The target is SixA, a phosphohistidine phosphatase from Legionellales. Its binding site combines a basic patch, a largely hydrophobic surface and several acidic side chains. All structures and outcomes here were computed, and none was measured.

Target sequence: MKLYCMRHCEALSSQEDPERALSAHGRQDADTMANFLKSKQAIIGHVLHSSKLRTKQTADIIALALPIEKITECDTLLSENMDVMPLVDMIQTWDSDTLLVGHMPFIPRLIATLCQIDAYVVIEQFSTGTLACLVQSDEGSWQLNWVQSPEDLQQV

Starting minibinder: QFDVENLTDDKIDELWDKLERNGFISPYRELVKGFGDEEARAEFKRRLKSMPSSEAKKFLARLMYRGLHDKGKIDEDEFQELIAQVQ

Modelled complex:
């Protein structure tokens, strides 16, 4: 099973937009990451995002590019949650490849907990729009397969 | 994740080294500015050992969030959302 963990793309400041919608650059980065997932031939049955508009808009752009079965709002993805274990427990019940669109530092902490690696190493890689692929073994352990930022895709 | 249960001197030393290595100790040094390196580390140990686990967790979270903001990893809006939860 694969789990895709993503930090939402760049959002407007609250002074520009109280709802903090994605910026134009953030929408472009979401398109870039959606095309990247298509190029990987990713099969994603479910997308979860937090109640924040910036995560929903990121998820919606990706869902337009892929054959997604279900998009669900999931408040355990909110950044103010200090404990990732409720979501870790939920993940164990899932039977399809899933995309999570969430926030710093929750998403890096979740990856670090699942993969049993240093959260600070993951934090360093996780600019806005960064996407990680985790792969679960037959025994149920998780390994970090790859991490990709939109900036690194644009370096050509 | 921070494991703040049963904080021994060795665990606090490991935590300090991890924070310093990753560039997250600067917000604490600002809190105790005027201390030398040895004094700052000793005070960090005394502070953590004197706290209940719930308060130690919030203290370390505040250091992380300030560090993320100082490094430009989160914006001001994200920082204010996070810090409000651990006051």
């Amino acid at each position: 099973m694969k789990l895709y963990c993503m930090r939402h793309c760049e959002a407007l400041s609250s002074q520009e937009d109280p709802e903090r919608a994605l910026s134009a650059h953030g929408r472009q980065d979401a398109d870039t990451m959606a095309n990247f997932l298509k190029s990987k031939q990713a099969i994603i049955g479910h997308v979860l995002h937090s109640s924040k508009l910036r995560t929903k808009q990121t998820a919606d752009i990706i869902a337009l590019a892929l054959p997604i079965e279900k998009i669900t709002e999931c408040d355990t993805l909110l950044s103010e949650n200090m404990d990732v274990m409720p979501l870790v427990d939920m993940i164990q019940t899932w039977d399809s490849d899933t995309l999570l669109v969430g926030h710093m530092p929750f998403i890096p902490r979740l990856i670090a907990t699942l993969c049993q690696i240093d959260a600070y190493v993951v934090i360093e890689q996780f600019s806005t729009g960064t996407l990680a692929c985790l792969v679960q073994s037959d025994e149920g352990s998780w390994q970090l397969n790859w991490v990709q930022s939109p900036e690194d895709l644009q370096q050509v | 994740q921070f494991d703040v249960e049963n904080l021994t001197d060795d665990k606090i030393d490991e935590l300090w080294d991890k924070l310093e290595r990753n560039g997250f100790i600067s917000p604490y040094r600002e809190l105790v500015k005027g201390f030398g390196d040895e004094e700052a580390r000793a005070e960090f140990k005394r502070r953590l050992k004197s706290m209940p686990s719930s308060e130690a967790k919030k203290f370390l979270a505040r250091l992380m969030y300030r560090g993320l903001h100082d490094k430009g990893k989160i914006d001001e809006d994200e920082f204010q959302e996070l810090i409000a939860q651990v006051q």

At the start, the binder's Asp75, Asp77, Glu78 and Glu81 paired with the target's Arg7, Arg20 and Arg54. Its fourth helix lay against target Pro105, and its first against target Tyr120. Each design was compared with the parent sequence, the best up to that point.

## Design 1

K73D with E78W reduced predicted target engagement sharply. Binder Lys73 had contacted target Arg7 and Glu124, and binder Glu78 had formed a salt bridge with Arg7, which tryptophan cannot make. No reliable pose emerged, so new contacts could not be assigned.

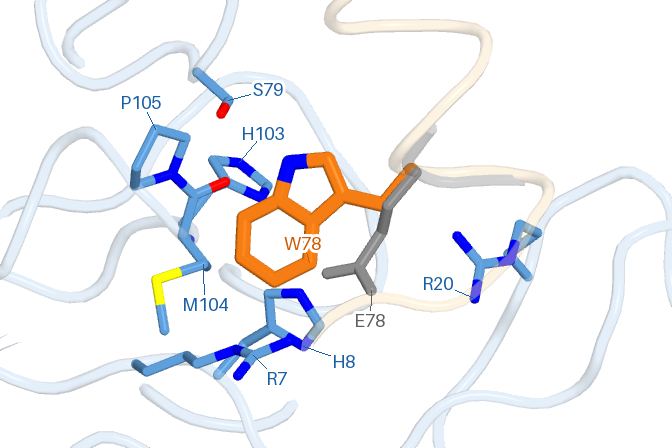
E78W overlaid on the parent's pose near target Arg7, Arg20 and Met104, with the old side chain gray, the new orange and target residues blue. Here and below, any dashes link polar atoms that lie close in one sampled model; the description keeps to bonds found in a majority of the models.

## Design 2

Predicted binding after K71T and K73N was weaker. Binder Asn73 kept the backbone hydrogen bond to target Arg7, but neither shorter side chain reached target Glu124, as the lysines had. Nothing replaced those contacts at either position, which may explain the loss.

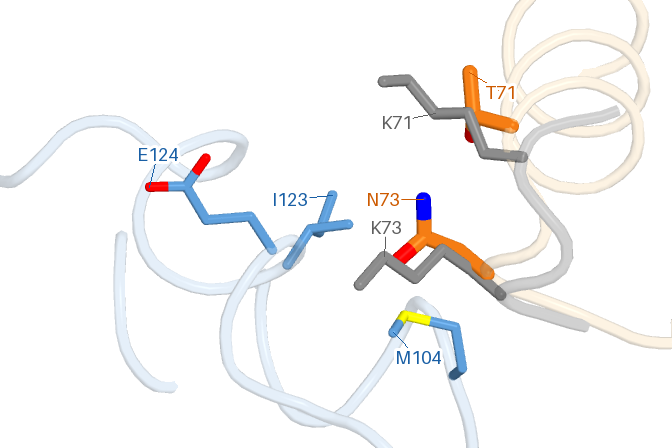
K73N and K71T beside target Met104, Ile123 and Glu124.

## Design 3

With N22D and D75E, the binder's expected affinity fell. Binder Glu75 preserved the salt bridge to target Arg20, but binder Asp22 put a negative charge near target Asp118. Repulsion there may have shifted the binder, whose Lys18 and Met64 both left target Tyr120.

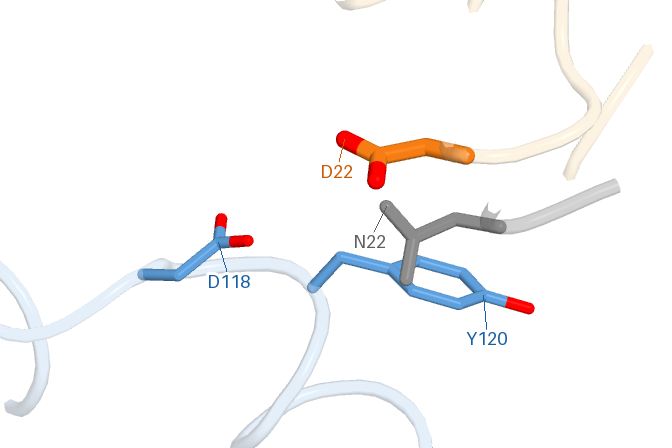
N22D beside target Asp118 and Tyr120.

## Design 4

Introducing L68M and K73L gave tighter modelled binding, and this became the parent sequence. Binder Leu68 had touched only target Pro105, whereas the longer, flexible methionine also reached Met104 and Ile123, plausibly filling that hydrophobic surface better. Binder Leu73 gave up target Glu124 but kept the backbone bond to Arg7. The binder's Lys18 and Asn22 also picked up target Asp118.

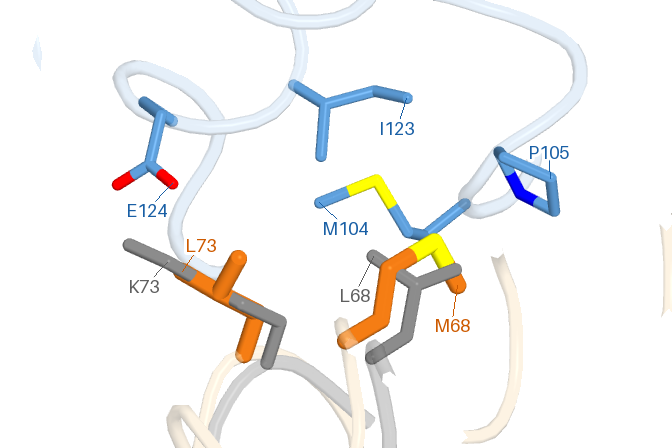
K73L and L68M among target Met104, Pro105, Ile123 and Glu124.

## Design 5

The predicted outcome for L73F with L82Y was a large loss. Binder Phe73 added packing on target Ile123 and Glu124, while binder Tyr82 traded leucine's contacts with target Ser79 and Pro105 for packing and a hydrogen bond at Met104. The two rings may have displaced the binder, since its first helix lost contacts with target Asp118 and Tyr120.

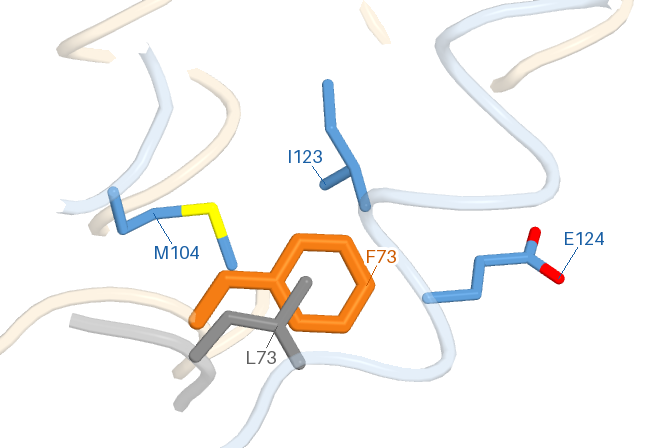
L73F near target Met104, Ile123 and Glu124.

## Design 6

Carrying Y65K and E78I, the binder was predicted to fall far short of the parent sequence. The edits removed an aromatic ring from target Pro105 and the acidic partner of target Arg7. Either could have mattered, and the model found no convincing placement.

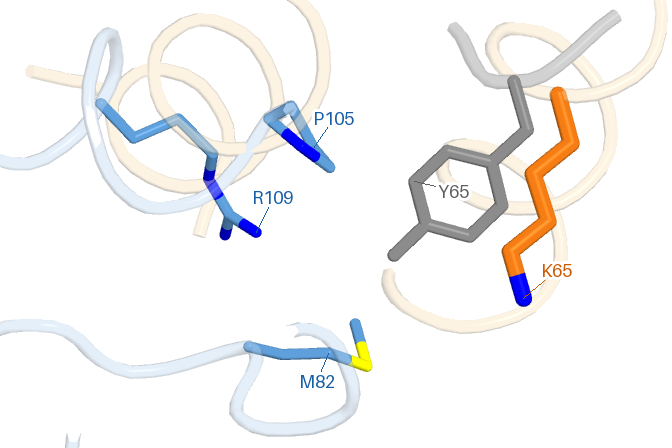
Y65K overlaid on the parent's pose near target Met82, Pro105 and Arg109.

## Design 7

K71R with L82H lowered computed engagement steeply. Binder Arg71 retained the salt bridge to target Glu124 but not lysine's packing. Binder His82, like tyrosine before it, left target Ser79 and Pro105 and bonded to the Met104 backbone, suggesting that a polar ring fitted poorly here.

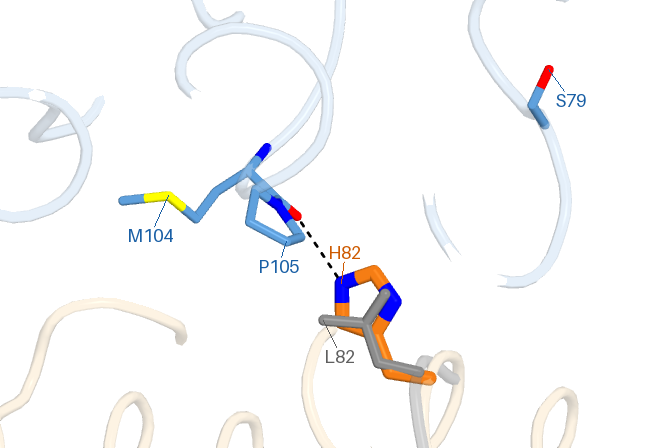
L82H near target Ser79, Met104 and Pro105.

## Design 8

After L73A and V86P, predicted binding was much weaker. Binder Ala73 still made the backbone bond to target Arg7, but binder Pro86 lost valine's packing on target Met82, and proline may have disturbed the end of the helix. Contacts with target Asp118 and Tyr120 were also lost.

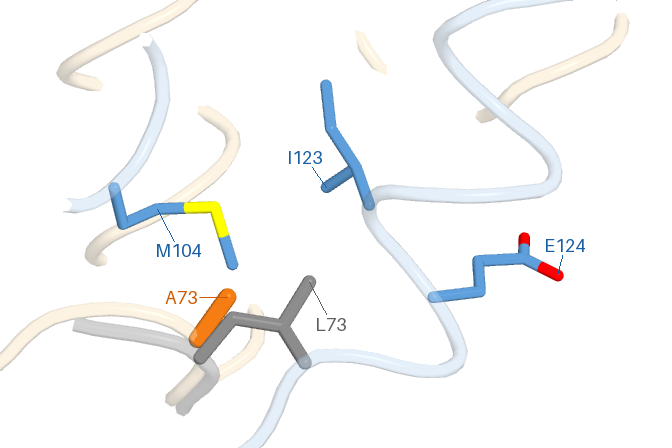
L73A near target Met104, Ile123 and Glu124.

## Design 9

With F2Y and A61F, expected affinity rose, and both edits entered the parent sequence. Each position had only grazed the target. Binder Tyr2 now packed against target Tyr120 and hydrogen-bonded to it, while binder Phe61 covered target Met82 and Arg109. Both seemed to fill unused space, though their contributions could not be separated.

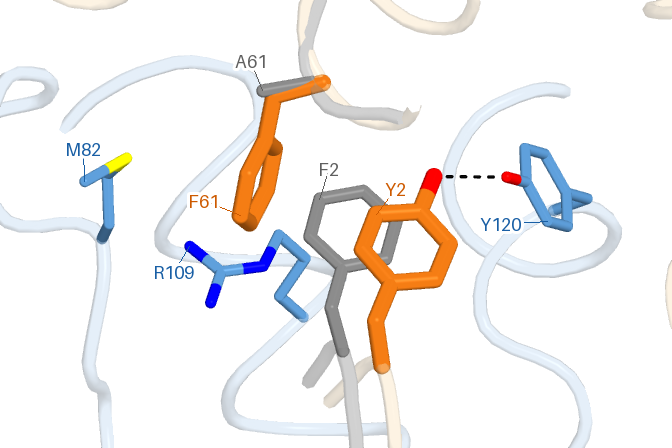
F2Y and A61F against target Met82, Arg109 and Tyr120.

## Design 10

Introducing D75S and A84E left modelled binding about level, and the parent sequence was kept. Binder Ser75 lost the salt bridge to target Arg20, and position 84 had no lasting contact before or after. Binder Asp77, which also paired with Arg20, may have sufficed.

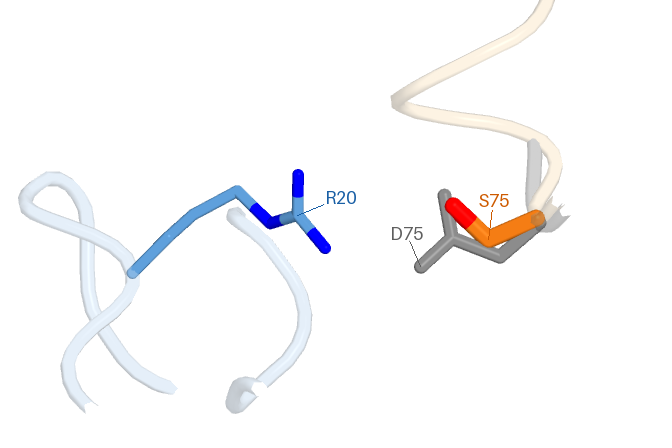
D75S beside target Arg20.

## Design 11

The predicted result of N22S with L82N was a wash, so neither was adopted here. Binder Ser22 stayed on target Tyr120 but dropped the hydrogen bond to Asp118. Binder Asn82 only brushed the surface that leucine had covered. The contacts did not explain why these losses cost so little.

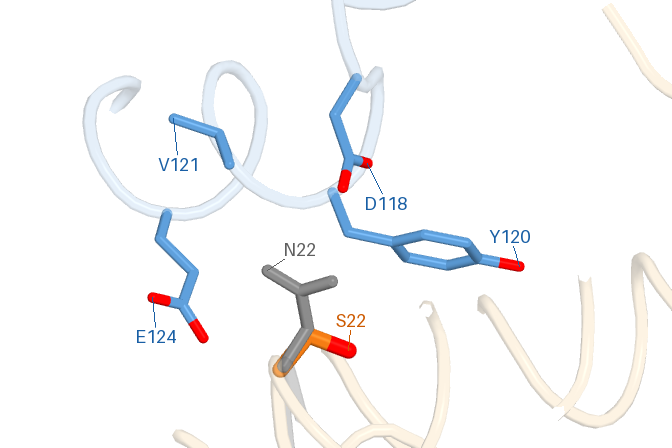
N22S near target Asp118, Tyr120, Val121 and Glu124.

## Design 12

With R21H and L82I, the binder was expected to underperform the parent sequence. Binder His21 lost a marginal contact with target Asp118. Binder Ile82 kept target Ser79 but missed Pro105, perhaps because it branches closer to the backbone than leucine.

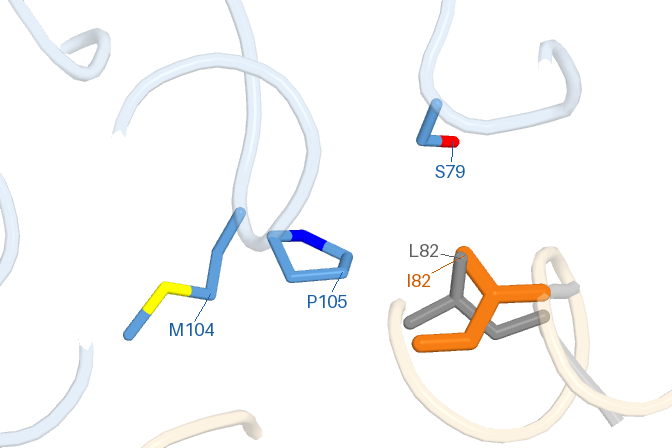
L82I near target Ser79, Met104 and Pro105.

## Design 13

L19F with K71Q reduced predicted engagement. Binder Phe19 lost leucine's packing on target Tyr120, and binder Gln71 exchanged the salt bridge to target Glu124 for a hydrogen bond to Tyr120. The binder's Tyr2 and Lys18 lost interactions with that tyrosine too, suggesting its surroundings had been disrupted.

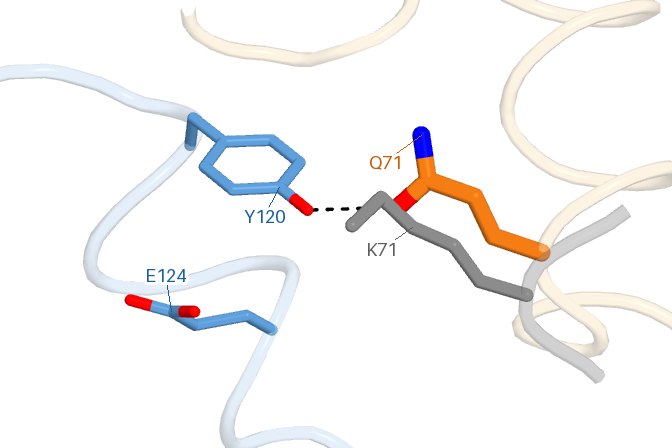
K71Q near target Tyr120 and Glu124.

## Design 14

Computed binding after L19M and N22S was stronger, making this the parent sequence. Binder Met19 and Ser22 both stayed on target Tyr120, the bond to target Asp118 disappeared, and binder Phe24 gained target Ile123. Flexible methionine beside a small serine may have let the region settle better, though the contacts changed only modestly.

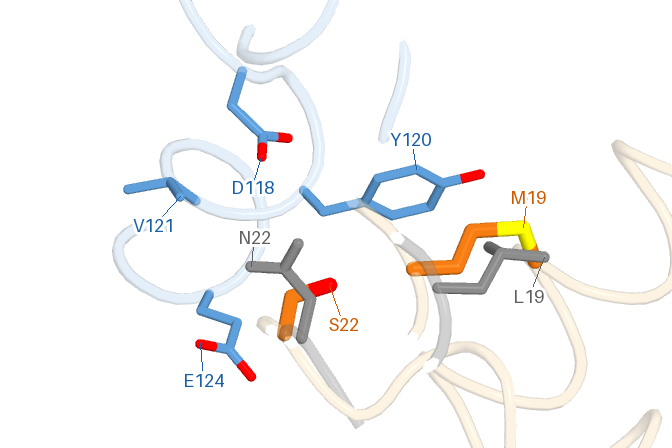
N22S and L19M near target Asp118, Tyr120, Val121 and Glu124.

## Design 15

With F61L and E78W, expected affinity dropped sharply, and no dependable pose remained. The edits removed the ring covering target Met82 and Arg109 and the salt bridge to target Arg7. Every design with a hydrophobic residue at binder position 78 had lost its pose, although each carried a second edit.

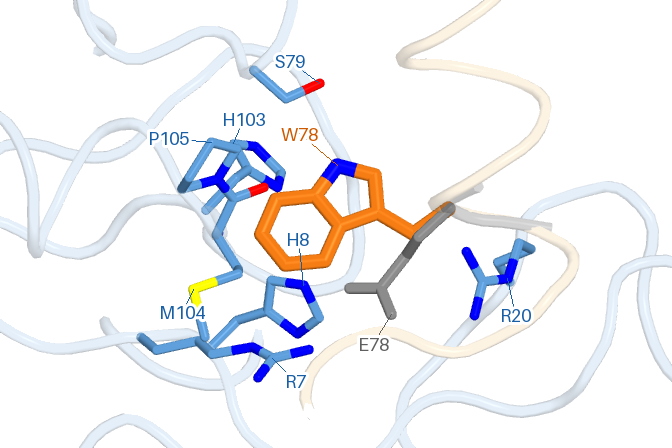
E78W overlaid on the parent's pose near target Arg7, His8, Arg20 and Met104.

## Design 16

Introducing Y2R and E78R gave looser modelled binding. Binder Arg2 lost tyrosine's hold on target Tyr120. Binder Arg78 abandoned target Arg7 for a salt bridge with Glu80 and contacts with His103 and Met104. That may have preserved the pose, but it placed a positive charge near target Arg54.

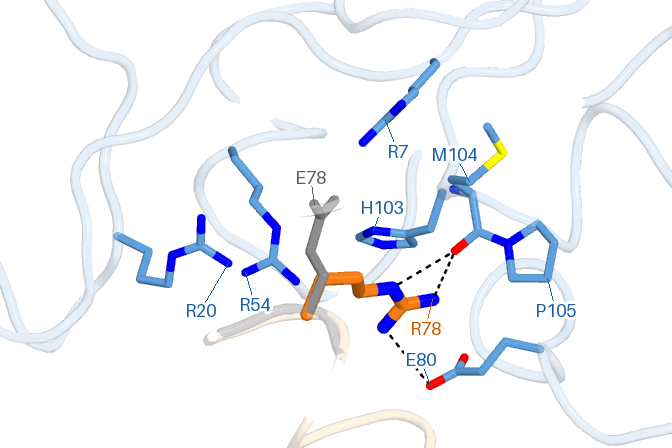
E78R among target Arg7, Arg54, Glu80, His103 and Met104.

## What the target wants

The best was design 14, carrying F2Y, L19M, N22S, A61F, L68M and K73L. It was predicted to bind far better than the start, with a confidently modelled interface.

Final sequence: QYDVENLTDDKIDELWDKMERSGFISPYRELVKGFGDEEARAEFKRRLKSMPSSEAKKFLFRLMYRGMHDKGLIDEDEFQELIAQVQ

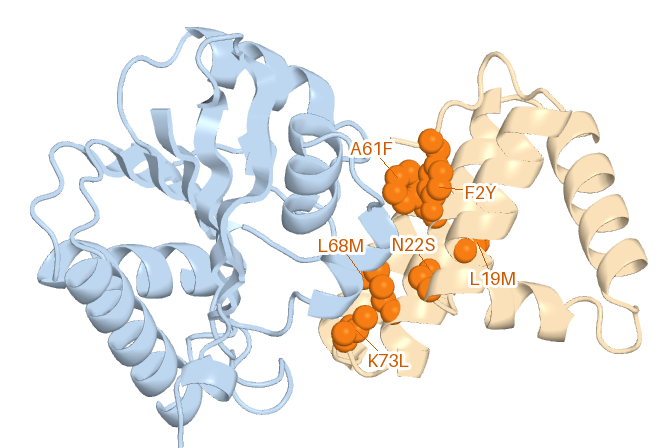
The final complex, with the target pale blue, the binder pale orange and side chains that differ from the start as orange spheres.

Edits came in pairs, so single-position preferences remain inferences. At the basic patch, the predictions favored acids: binder Glu78 for target Arg7, Asp77 for Arg20, and Glu81 for Lys52 and Arg54. Binder Asp75 appeared dispensable.

Across target Met104, Pro105 and Ile123, they favored hydrophobic packing from the binder's Met64, Tyr65, Met68, Leu73 and Leu82, though asparagine was tolerated at 82. Binder Phe61 suited target Met82 and Arg109, and binder Lys71 suited target Glu124. Target Tyr120 was best surrounded by the binder's Tyr2, Met19, Phe24 and a small, neutral residue at 22.

On the binder, the predictions argued against hydrophobic or basic residues at 78, an acid at 22, polar rings at 82, and phenylalanine at 19 or 73.